Editing an antibody Fv against a DUF4911 domain-containing protein

The site on this DUF4911 domain-containing protein from Humidesulfovibrio is mostly helical and chemically mixed. Aromatic and aliphatic side chains lie beside glutamates and arginines, so a binder has to cover greasy surface without leaving a buried charge unpartnered. All structures and binding outcomes here are predictions from modelled complexes, not measurements.

Target sequence: MRSVRMYVRLPRAQVALFRFLLEACEGLALFTSLGSDADGREVLCLRCAPGAEAELRAFLSRARGECGAEMLGCGERCAAPARR

Starting Fv: VH: DVQLQESGPSLVKPSQTLSLTCSVTGDSITSRPWSWIRKFPGNRLEYMGYVTYSGGAGYNPSLKSRISITRDTSKNQYYLDLNSVTTEDTATYYCANGATSYWGQGTLVTVSA VL: DIVLTQSPATLSVTPGNSVSLSCRASQSIGSFLHWYQQKSHESPRLLIKAASTRMSGIPSRFSGSGSGTDFTLSINSVETEDFGMYFCQQIYSVHFTFGGGTKLEIK

A model of the two together, with the target as the first chain:
């Protein structure tokens, strides 16, 4: 199975807290910063194993409240929204 | 491998500031978040707060404005300052990484007149 | 705040028998729960991450289960080195609160 990709956007000031919350989940996902979008928000690509997708989605629901993280698109089927 | 070591006084008088140092080896303190946790007599653990990759800190609301967590990247150390201590602050204090995979050995701090 | 309630507070067991330790959260935390062991005069050691994932080097007699609000740590065939304190910790919301602990002691 290939990794699952999800794209999120959040205020740049909240990226450190987002990374902290993700690290506390001990290997749930890797992330790569794709830079800022036109609004100055940081865009991240998250990658996880297929079996961890439900847990990653639960994490992102929590991160929306804690860090202002918004999902930008679907996982492995979306055209690269991170190019924004 | 990452190692953490707490240092500081073992006895502090009430109303003083408790100040502890965590020395980190095997990793840069700018590479991950770092935490302070304490264990009270009676075995209750309390998460006290953290410092992040960028040097910002977050604190347990139960400690209000008494707590400060800072770092010195040139020494690869981060610090706990807890103001206005009382005997209820007697505990073993631990430093740990943000993922809590690595804990220091802990240092007992007694608050007593 | 998310409160974690561990039960029982103390569990006396003869080595070789199996035990289950309970942790209940005051709200749903998904699978965002860790289990720690702390032996006398040692620092806490992470045993189980994310409710059910055993850390590298942890014996297979330890297992975790549960999600939402109810979580269990099981130790099959307790060995003498297993006695000590066991804590759960929520990692759902920052200021990762801990449960009150279960003391596992020899009967």
């Amino acid at each position: 199975m290939r990794s699952v990709r999800m794209y999120v956007r959040l205020p740049r000031a909240q990226v450190a807290l987002f990374r902290f919350l993700l690290e506390a989940c001990e290997g749930l996902a890797l992330f790569t910063s794709l830079g800022s979008d036109a609004d100055g928000r940081e865009v991240l690509c998250l990658r996880c194993a297929p079996g961890a997708e439900a847990e990653l989605r639960a994490f992102l629901s929590r991160a929306r409240g804690e860090c202002g993280a918004e999902m930008l698109g679907c996982g492995e089927r979306c055209a690269a929204p991170a190019r924004r | 491998d990452v190692q953490l070591q707490e240092s500081g006084p073992s006895l502090v008088k009430p109303s003083q500031t408790l100040s502890l140092t965590c020395s980190v080896t095997g990793d840069s303190i700018t590479s991950r978040p770092w935490s302070w946790i304490r264990k009270f007599p009676g075995n209750r653990l309390e998460y006290m707060g953290y410092v992040t990759y960028s040097g910002g800190a977050g604190y347990n609301p139960s400690l209000k404005s008494r707590i400060s967590i800072t770092r010195d990247t040139s020494k690869n150390q981060y610090y706990l300052d807890l103001n206005s201590v009382t005997t209820e602050d007697t505990a073993t204090y631990y430093c740990a990484n943000g993922a809590t995979s690595y804990w220091g050995q802990g240092t007992l701090v007694t608050v007593s007149a | 705040d998310i409160v974690l309630t561990q039960s029982p507070a103390t569990l006396s067991v003869t080595p070789g028998n199996s035990v289950s330790l309970s942790c209940r959260a005051s709200q749903s935390i998904g699978s965002f729960l860790h289990w720690y062991q702390q032996k006398s005069h040692e620092s806490p050691r992470l045993l189980i991450k994310a409710a059910s994932t055993r850390m590298s080097g942890i014996p297979s007699r330890f297992s975790g289960s549960g999600s939402g609000t109810d979580f269990t740590l099981s130790i099959n065939s307790v060995e003498t080195e297993d006695f000590g304190m066991y804590f759960c910790q929520q990692i759902y919301s920052v200021h990762f609160t801990f449960g009150g602990g279960t003391k596992l002691e020899i009967k």

Numbering is sequential along each chain, with no antibody scheme applied. Binder residues carry VH or VL, and unprefixed residues belong to the target. At the start, the VH loops cover Ala16, Arg19, Phe20 and Glu23, while VL reaches from Phe20 through Glu26 and across to the helix bearing Phe59 and Arg62. Each round is compared with the parent sequence, the best design so far.

Round 1, VH Y50R + VH A99G, is predicted to strengthen binding greatly. In CDR-H2, VH Arg50 lies against Phe20 as the tyrosine did. In CDR-H3, VH Ala99 pressed on Glu23, whereas glycine only grazes Glu23, Ala24 and Glu26. VH Tyr53 loses its hydrogen bond to Arg19, and VL Phe96 leaves Leu21. These contacts do not explain the gain, though removing the methyl may let the loop settle more comfortably. Both edits enter the parent sequence.

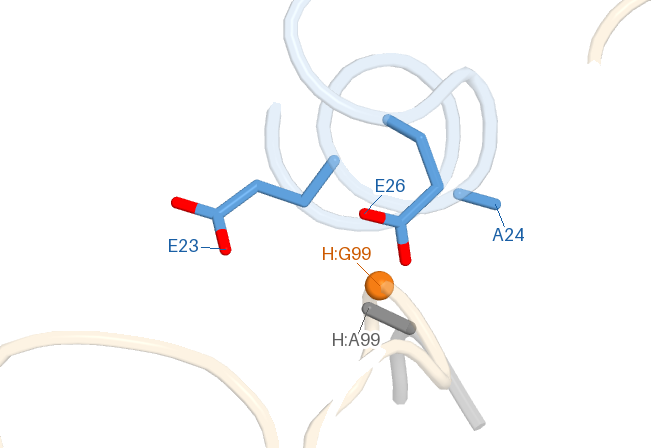
VH A99G beside Glu23, Ala24 and Glu26, with the old side chain in gray, the new one in orange and target residues in blue. Dashes in these pictures mark polar contacts in a single prediction; the text counts only contacts that most of the models share.

Round 2, VH Y53L + VH G99Y + VL Y92F + VL F96Y, is computed to be highly unfavorable. No reliable binding arrangement emerges, so the new contacts are unknown. In the parent sequence, VH Tyr53 covers Ala16 and Arg19, VL Tyr92 meets Arg62, and VL Phe96 rests on Phe20 and Ala24. Crowding from a ring at VH 99 is one possible cause. The edits are dropped.

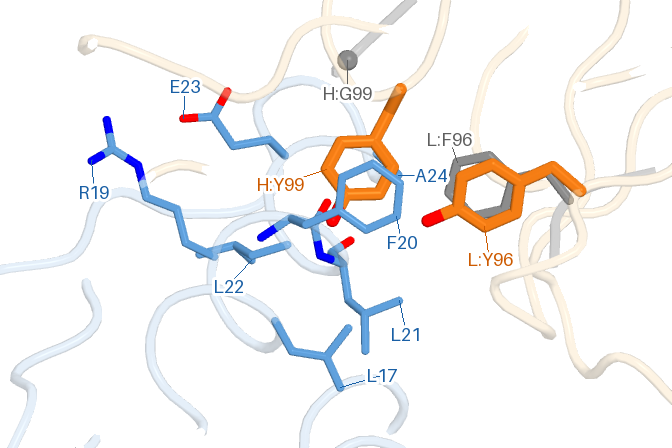
VH G99Y and VL F96Y, laid onto the earlier design's pose, near Phe20, Leu21, Glu23 and Ala24.

With VH P33S + VH R50Y + VH T52S + VH S54N in round 3, the modelled interaction gets stronger. VH Pro33 in CDR-H1 could only lean on Phe20 and Glu23. Serine keeps the Phe20 contact and hydrogen-bonds to Glu23 through both its hydroxyl and its backbone, which in proline has no NH to donate. VH Ser52 adds a bond to the Ala16 backbone, VH Tyr50 stays on Phe20, and VH Asn54 brushes Val15 and Ala16. VH Tyr53 shifts from Ala16 onto Val15 and Phe31. The new bonds plausibly contribute, and all four edits are carried forward.

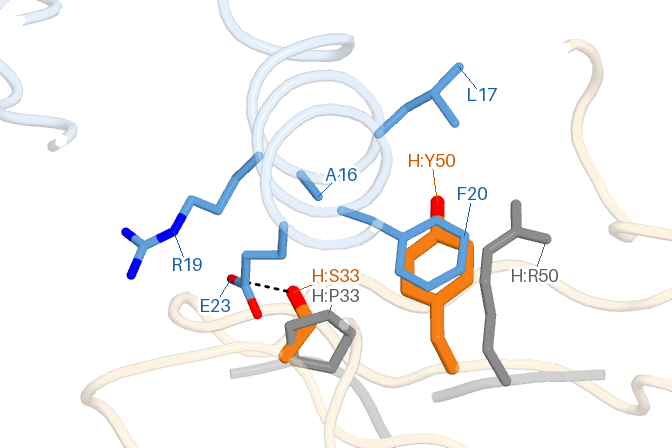
VH P33S and VH R50Y with Ala16, Arg19, Phe20 and Glu23.

In round 4, VH S33Y + VL S93D is predicted to weaken binding sharply. VH Tyr33 spreads over Arg19, Phe20 and Glu23 and bonds to the Ala16 backbone, but the side-chain bond to Glu23 is gone and VH Ser52 loses hold of Ala16. The large ring seems to displace its neighbor. VL Ser93 in CDR-L3 only skimmed Arg62 and Glu66, and aspartate finds no lasting partner. The parent sequence stands.

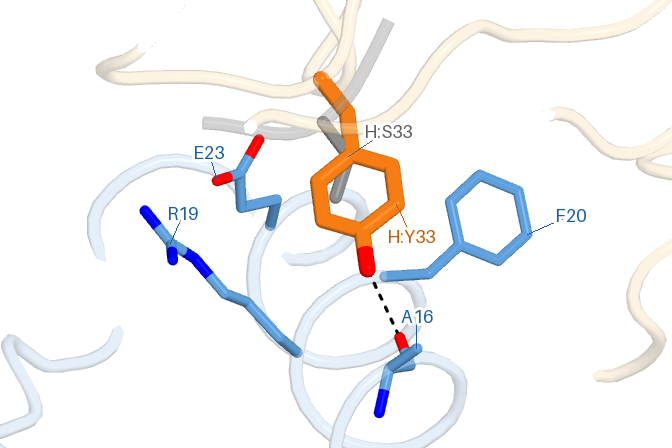
VH S33Y among Ala16, Arg19, Phe20 and Glu23.

Round 5 tries VH S33N + VL F96V, which is predicted to be very harmful. Although polar, VH Asn33 bonds to Glu23 only through its backbone, and it gives up Phe20. The bond from VH Ser52 to Ala16 goes again. In CDR-L3, VL Val96 retains Phe20 but falls short of Leu21 and Ala24, which phenylalanine reached. Either edit could be responsible, and neither is kept.

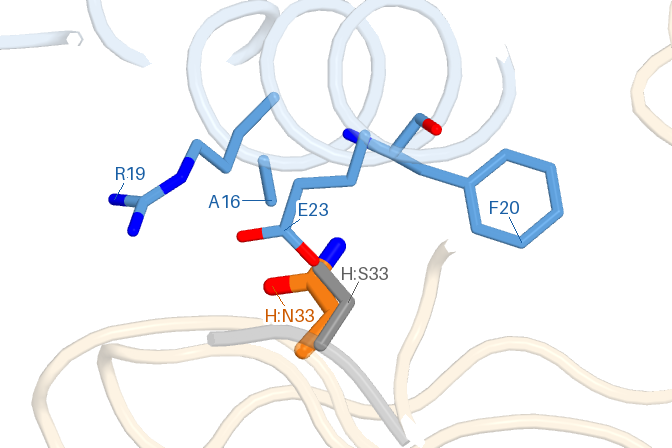
VH S33N near Ala16, Arg19, Phe20 and Glu23.

The modelled interaction gets much weaker with VH Y53F + VH G99Y in round 6. VH Phe53 covers Val15, Arg19 and Phe31 just as tyrosine does. VH Tyr99 presses on Glu23, Ala24 and Glu26, where glycine left room. Meanwhile VH Ser101 loses its hydrogen bond to Glu26, and VL Phe32 loses Phe59. Bulk in CDR-H3 is the likelier cause, although the missing hydroxyl is not tested alone. The pair is discarded.

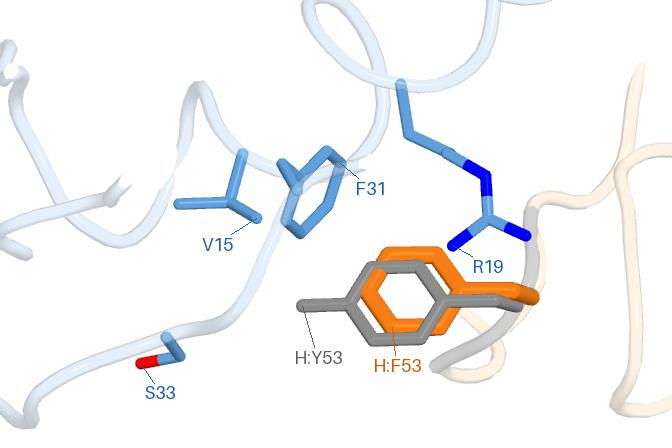
VH Y53F with the target's Val15, Arg19, Phe31 and Ser33.

Round 7, VH S52L + VH G56I + VL H34M + VL M55N, is predicted to be harmless, leaving binding about the same. VH Leu52 trades the Ala16 hydrogen bond for nonpolar contact with Ala16 and Phe20. In CDR-L1, VL Met34 lacks the histidine's bond to the Ala24 backbone. VH Ile56 and VL Asn55 make no persistent contact, where their predecessors touched Ala16 and Glu26 respectively. New packing may offset the losses, and neither hydrogen bond looks indispensable. The parent sequence is retained.

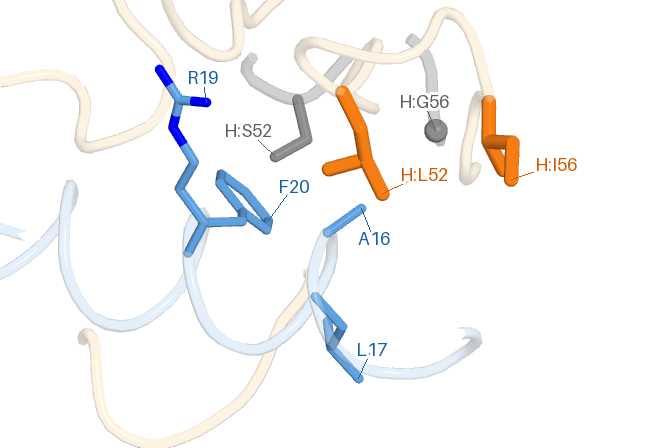
VH S52L and VH G56I near Ala16, Leu17 and Phe20.

VH Y50W + VL F96L, in round 8, is computed to be favorable. VH Tyr50 reached only Phe20, while tryptophan spans Ala16, Leu17 and Phe20, a nonpolar patch that should suit its broad indole ring. VL Leu96 keeps Phe20 but releases Leu21 and Ala24, and VL His34 gains contact with Cys25. The wider cover at VH 50 is a reasonable explanation, without being isolated. Both edits join the parent sequence.

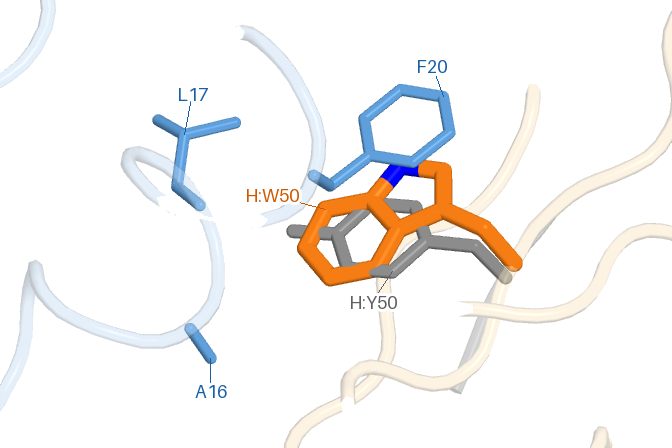
VH Y50W against Ala16, Leu17 and Phe20.

For round 9, VH S33I + VH G99R is predicted to weaken binding severely. VH Ile33 contacts Arg19, Phe20 and Glu23 but has no hydroxyl for the carboxylate, and VH Ser52 comes away from Ala16. VH Arg99 might seem a match for Glu23 and Glu26, yet like glycine it only grazes them and forms no salt bridge. Both edits are set aside.

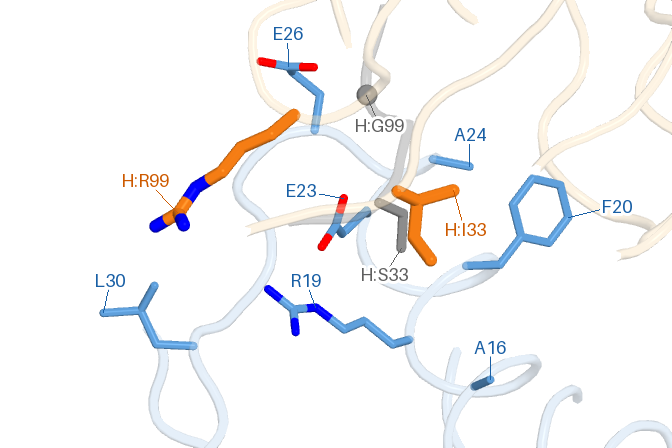
VH S33I and VH G99R with Arg19, Phe20, Glu23 and Glu26.

In round 10, the modelled interaction gets far weaker with VH Y53N + VL F32D. VH Asn53 hydrogen-bonds to Arg19 but abandons Val15 and Phe31. In CDR-L1, VL Asp32 forms a salt bridge with Arg62 in place of the ring's contacts with Cys25, Ala58 and Phe59. The new polar pairings, which must compete with water, apparently do not repay the lost hydrophobic cover. The parent sequence keeps both aromatics.

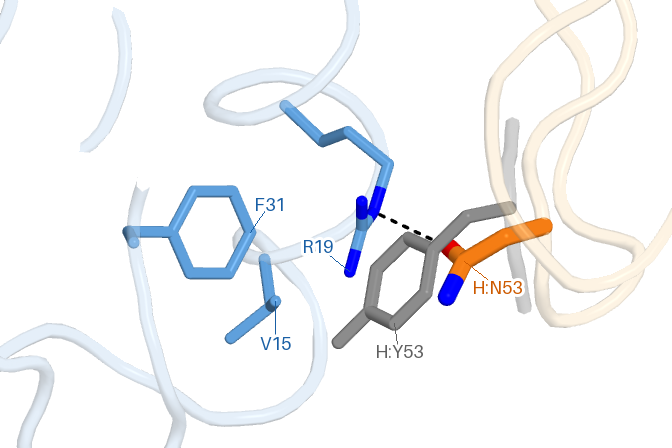
VH Y53N beside Val15, Arg19 and Phe31.

Round 11, VH W50Y + VH G99A, is computed to be unfavorable. Restoring these starting residues shrinks the reach of VH 50 to Phe20 alone. The methyl of VH Ala99 meets Glu26, while VH Ser101 stops resting against that glutamate. The result agrees with rounds 1 and 8 but cannot divide the cost between the edits. Neither is adopted.

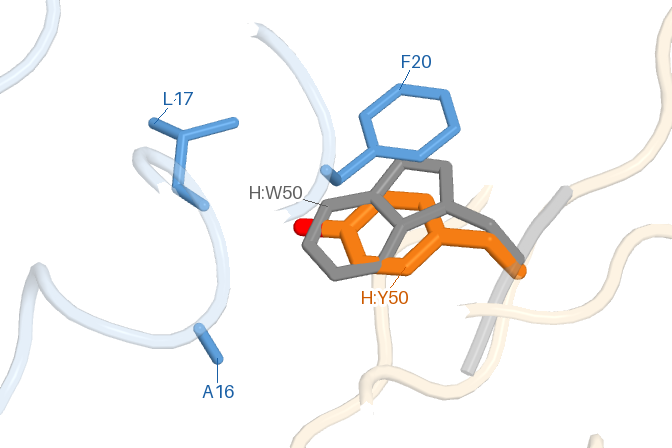
VH W50Y with Ala16, Leu17 and Phe20.

VH R32N + VH G98R is predicted to be strongly harmful in round 12. In CDR-H1, VH Asn32 stays at the fringe of Arg19 and Glu23, as arginine did, but removes a positive charge near the glutamate. In CDR-H3, VH Arg98 pushes against Phe20, Glu23 and Ala24, which glycine hardly reached, without forming a salt bridge. Crowding and a buried, unpaired charge may be the cost. The parent sequence is unchanged.

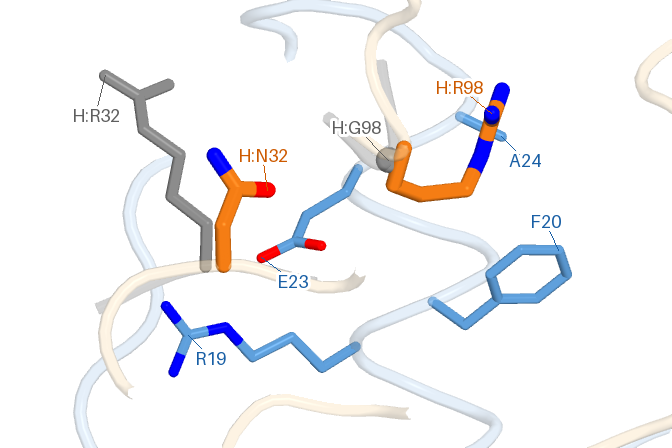
VH G98R and VH R32N near Arg19, Phe20, Glu23 and Ala24.

Round 13 pairs VH W50Y + VH S52N and is predicted to weaken binding. VH Asn52 preserves the serine's contact and hydrogen bond with Ala16, but VH Tyr50 again leaves Ala16 and Leu17. VH Tyr53 slides off Val15 and Phe31, and VH Ser33 off Phe20. A similar setback in round 11 points toward the shared loss of tryptophan, so far as paired edits allow. The variant is dropped.

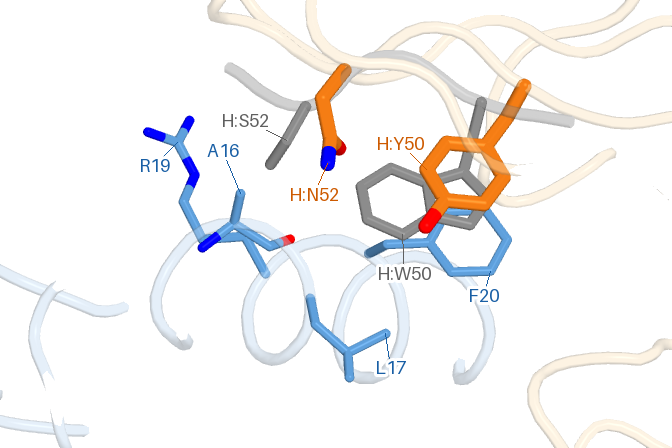
VH S52N and VH W50Y with Ala16, Leu17, Arg19 and Phe20.

In round 14, VH S35Y + VH Y53R + VL F32P + VL L96R is computed to be deeply unfavorable. The model cannot place this Fv with confidence, so any explanation rests on the old contacts. The edits remove the rings covering Phe31 and Phe59, put arginine near Arg19, and introduce bulk at VH 35 and charge at VL 96, both beside Phe20. None is carried forward.

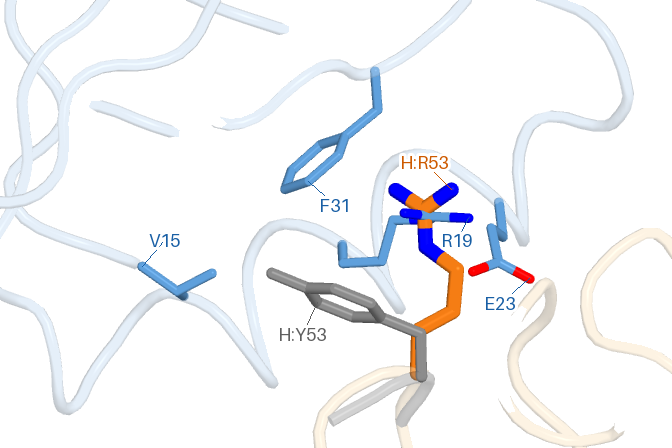
VH Y53R, laid onto the earlier design's pose, near Val15, Arg19, Glu23 and Phe31.

With VH S33D + VH W50Y + VH G99A + VL V94I in round 15, the modelled interaction gets much weaker. VH Asp33 puts a negative charge beside Glu23 where serine offered a donor, and VH Ser52 loses Ala16. VH Tyr50 and VH Ala99 behave as in round 11, and VL Ile94 touches Leu17 as valine does. Since the loss exceeds that of round 11, charge repulsion probably adds to it. The parent sequence stays.

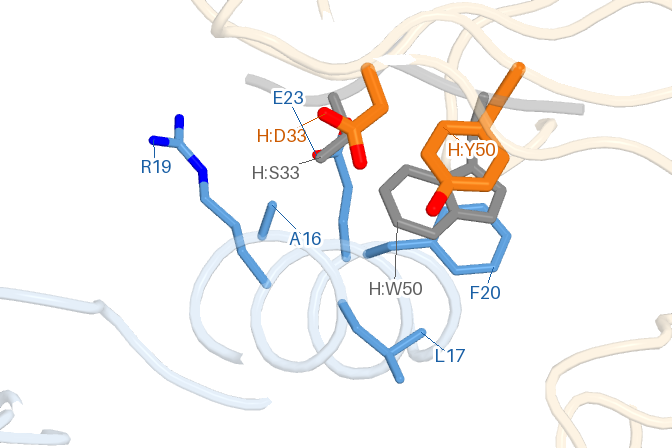
VH S33D and VH W50Y with Ala16, Leu17, Phe20 and Glu23.

Round 16, VH S33Q + VL H34Y, is predicted to be very harmful. VL Tyr34 extends the histidine's reach, bonding to the backbone of both Ala24 and Glu26. VH Gln33 lies across Arg19, Phe20 and Glu23, but its side chain makes no bond to Glu23, and VH Ser52 again loses Ala16. This repeats the pattern of the other replacements for VH Ser33, though VL Tyr34 may share the cost. Both edits are rejected.

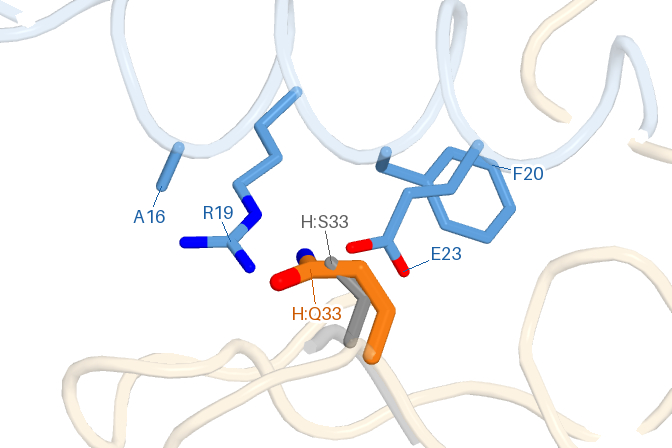
VH S33Q among Ala16, Arg19, Phe20 and Glu23.

The best design overall is the parent sequence from round 8, carrying VH P33S + VH Y50W + VH T52S + VH S54N + VH A99G + VL F96L. Its interface is modelled with confidence, and it is predicted to bind far more strongly than the starting Fv.

Final Fv: VH: DVQLQESGPSLVKPSQTLSLTCSVTGDSITSRSWSWIRKFPGNRLEYMGWVSYNGGAGYNPSLKSRISITRDTSKNQYYLDLNSVTTEDTATYYCANGGTSYWGQGTLVTVSA VL: DIVLTQSPATLSVTPGNSVSLSCRASQSIGSFLHWYQQKSHESPRLLIKAASTRMSGIPSRFSGSGSGTDFTLSINSVETEDFGMYFCQQIYSVHLTFGGGTKLEIK

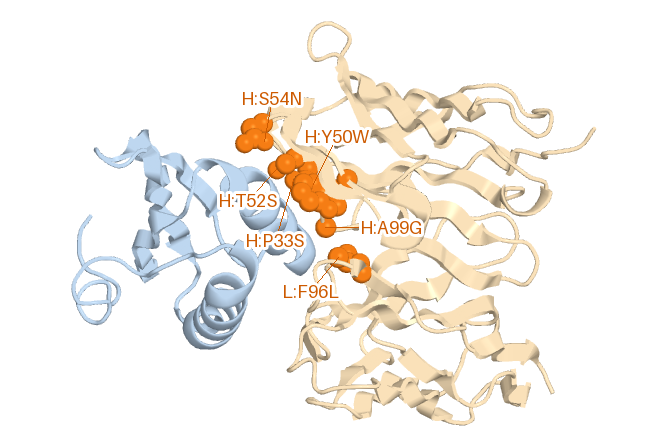
The whole final complex, with the target in pale blue, the binder in pale orange and side chains that differ from the start as orange spheres.

Edits always came in groups, so preferences at single positions remain inferences. On the nonpolar surface, the predictions favor tryptophan at VH 50 over Ala16, Leu17 and Phe20, tyrosine at VH 53 over Val15, Arg19 and Phe31, and phenylalanine at VL 32 over Cys25, Ala58 and Phe59. Leucine or phenylalanine at VL 96 helps enclose Phe20.

Around Glu23 they favor small residues: serine at VH 33 to bond to the carboxylate, and glycine at VH 98 and VH 99 to leave room. VH 52 appears more tolerant, with serine bonding to the Ala16 backbone in the best design. VH Ser101 and VL Lys49 hold Glu26, and the backbones of VL Ile91 and VL Tyr92 hold Arg62. The predictions argue against larger side chains at VH 33, VH 98 or VH 99, an acid beside Glu23, and trading aromatic cover for a hydrogen bond or salt bridge.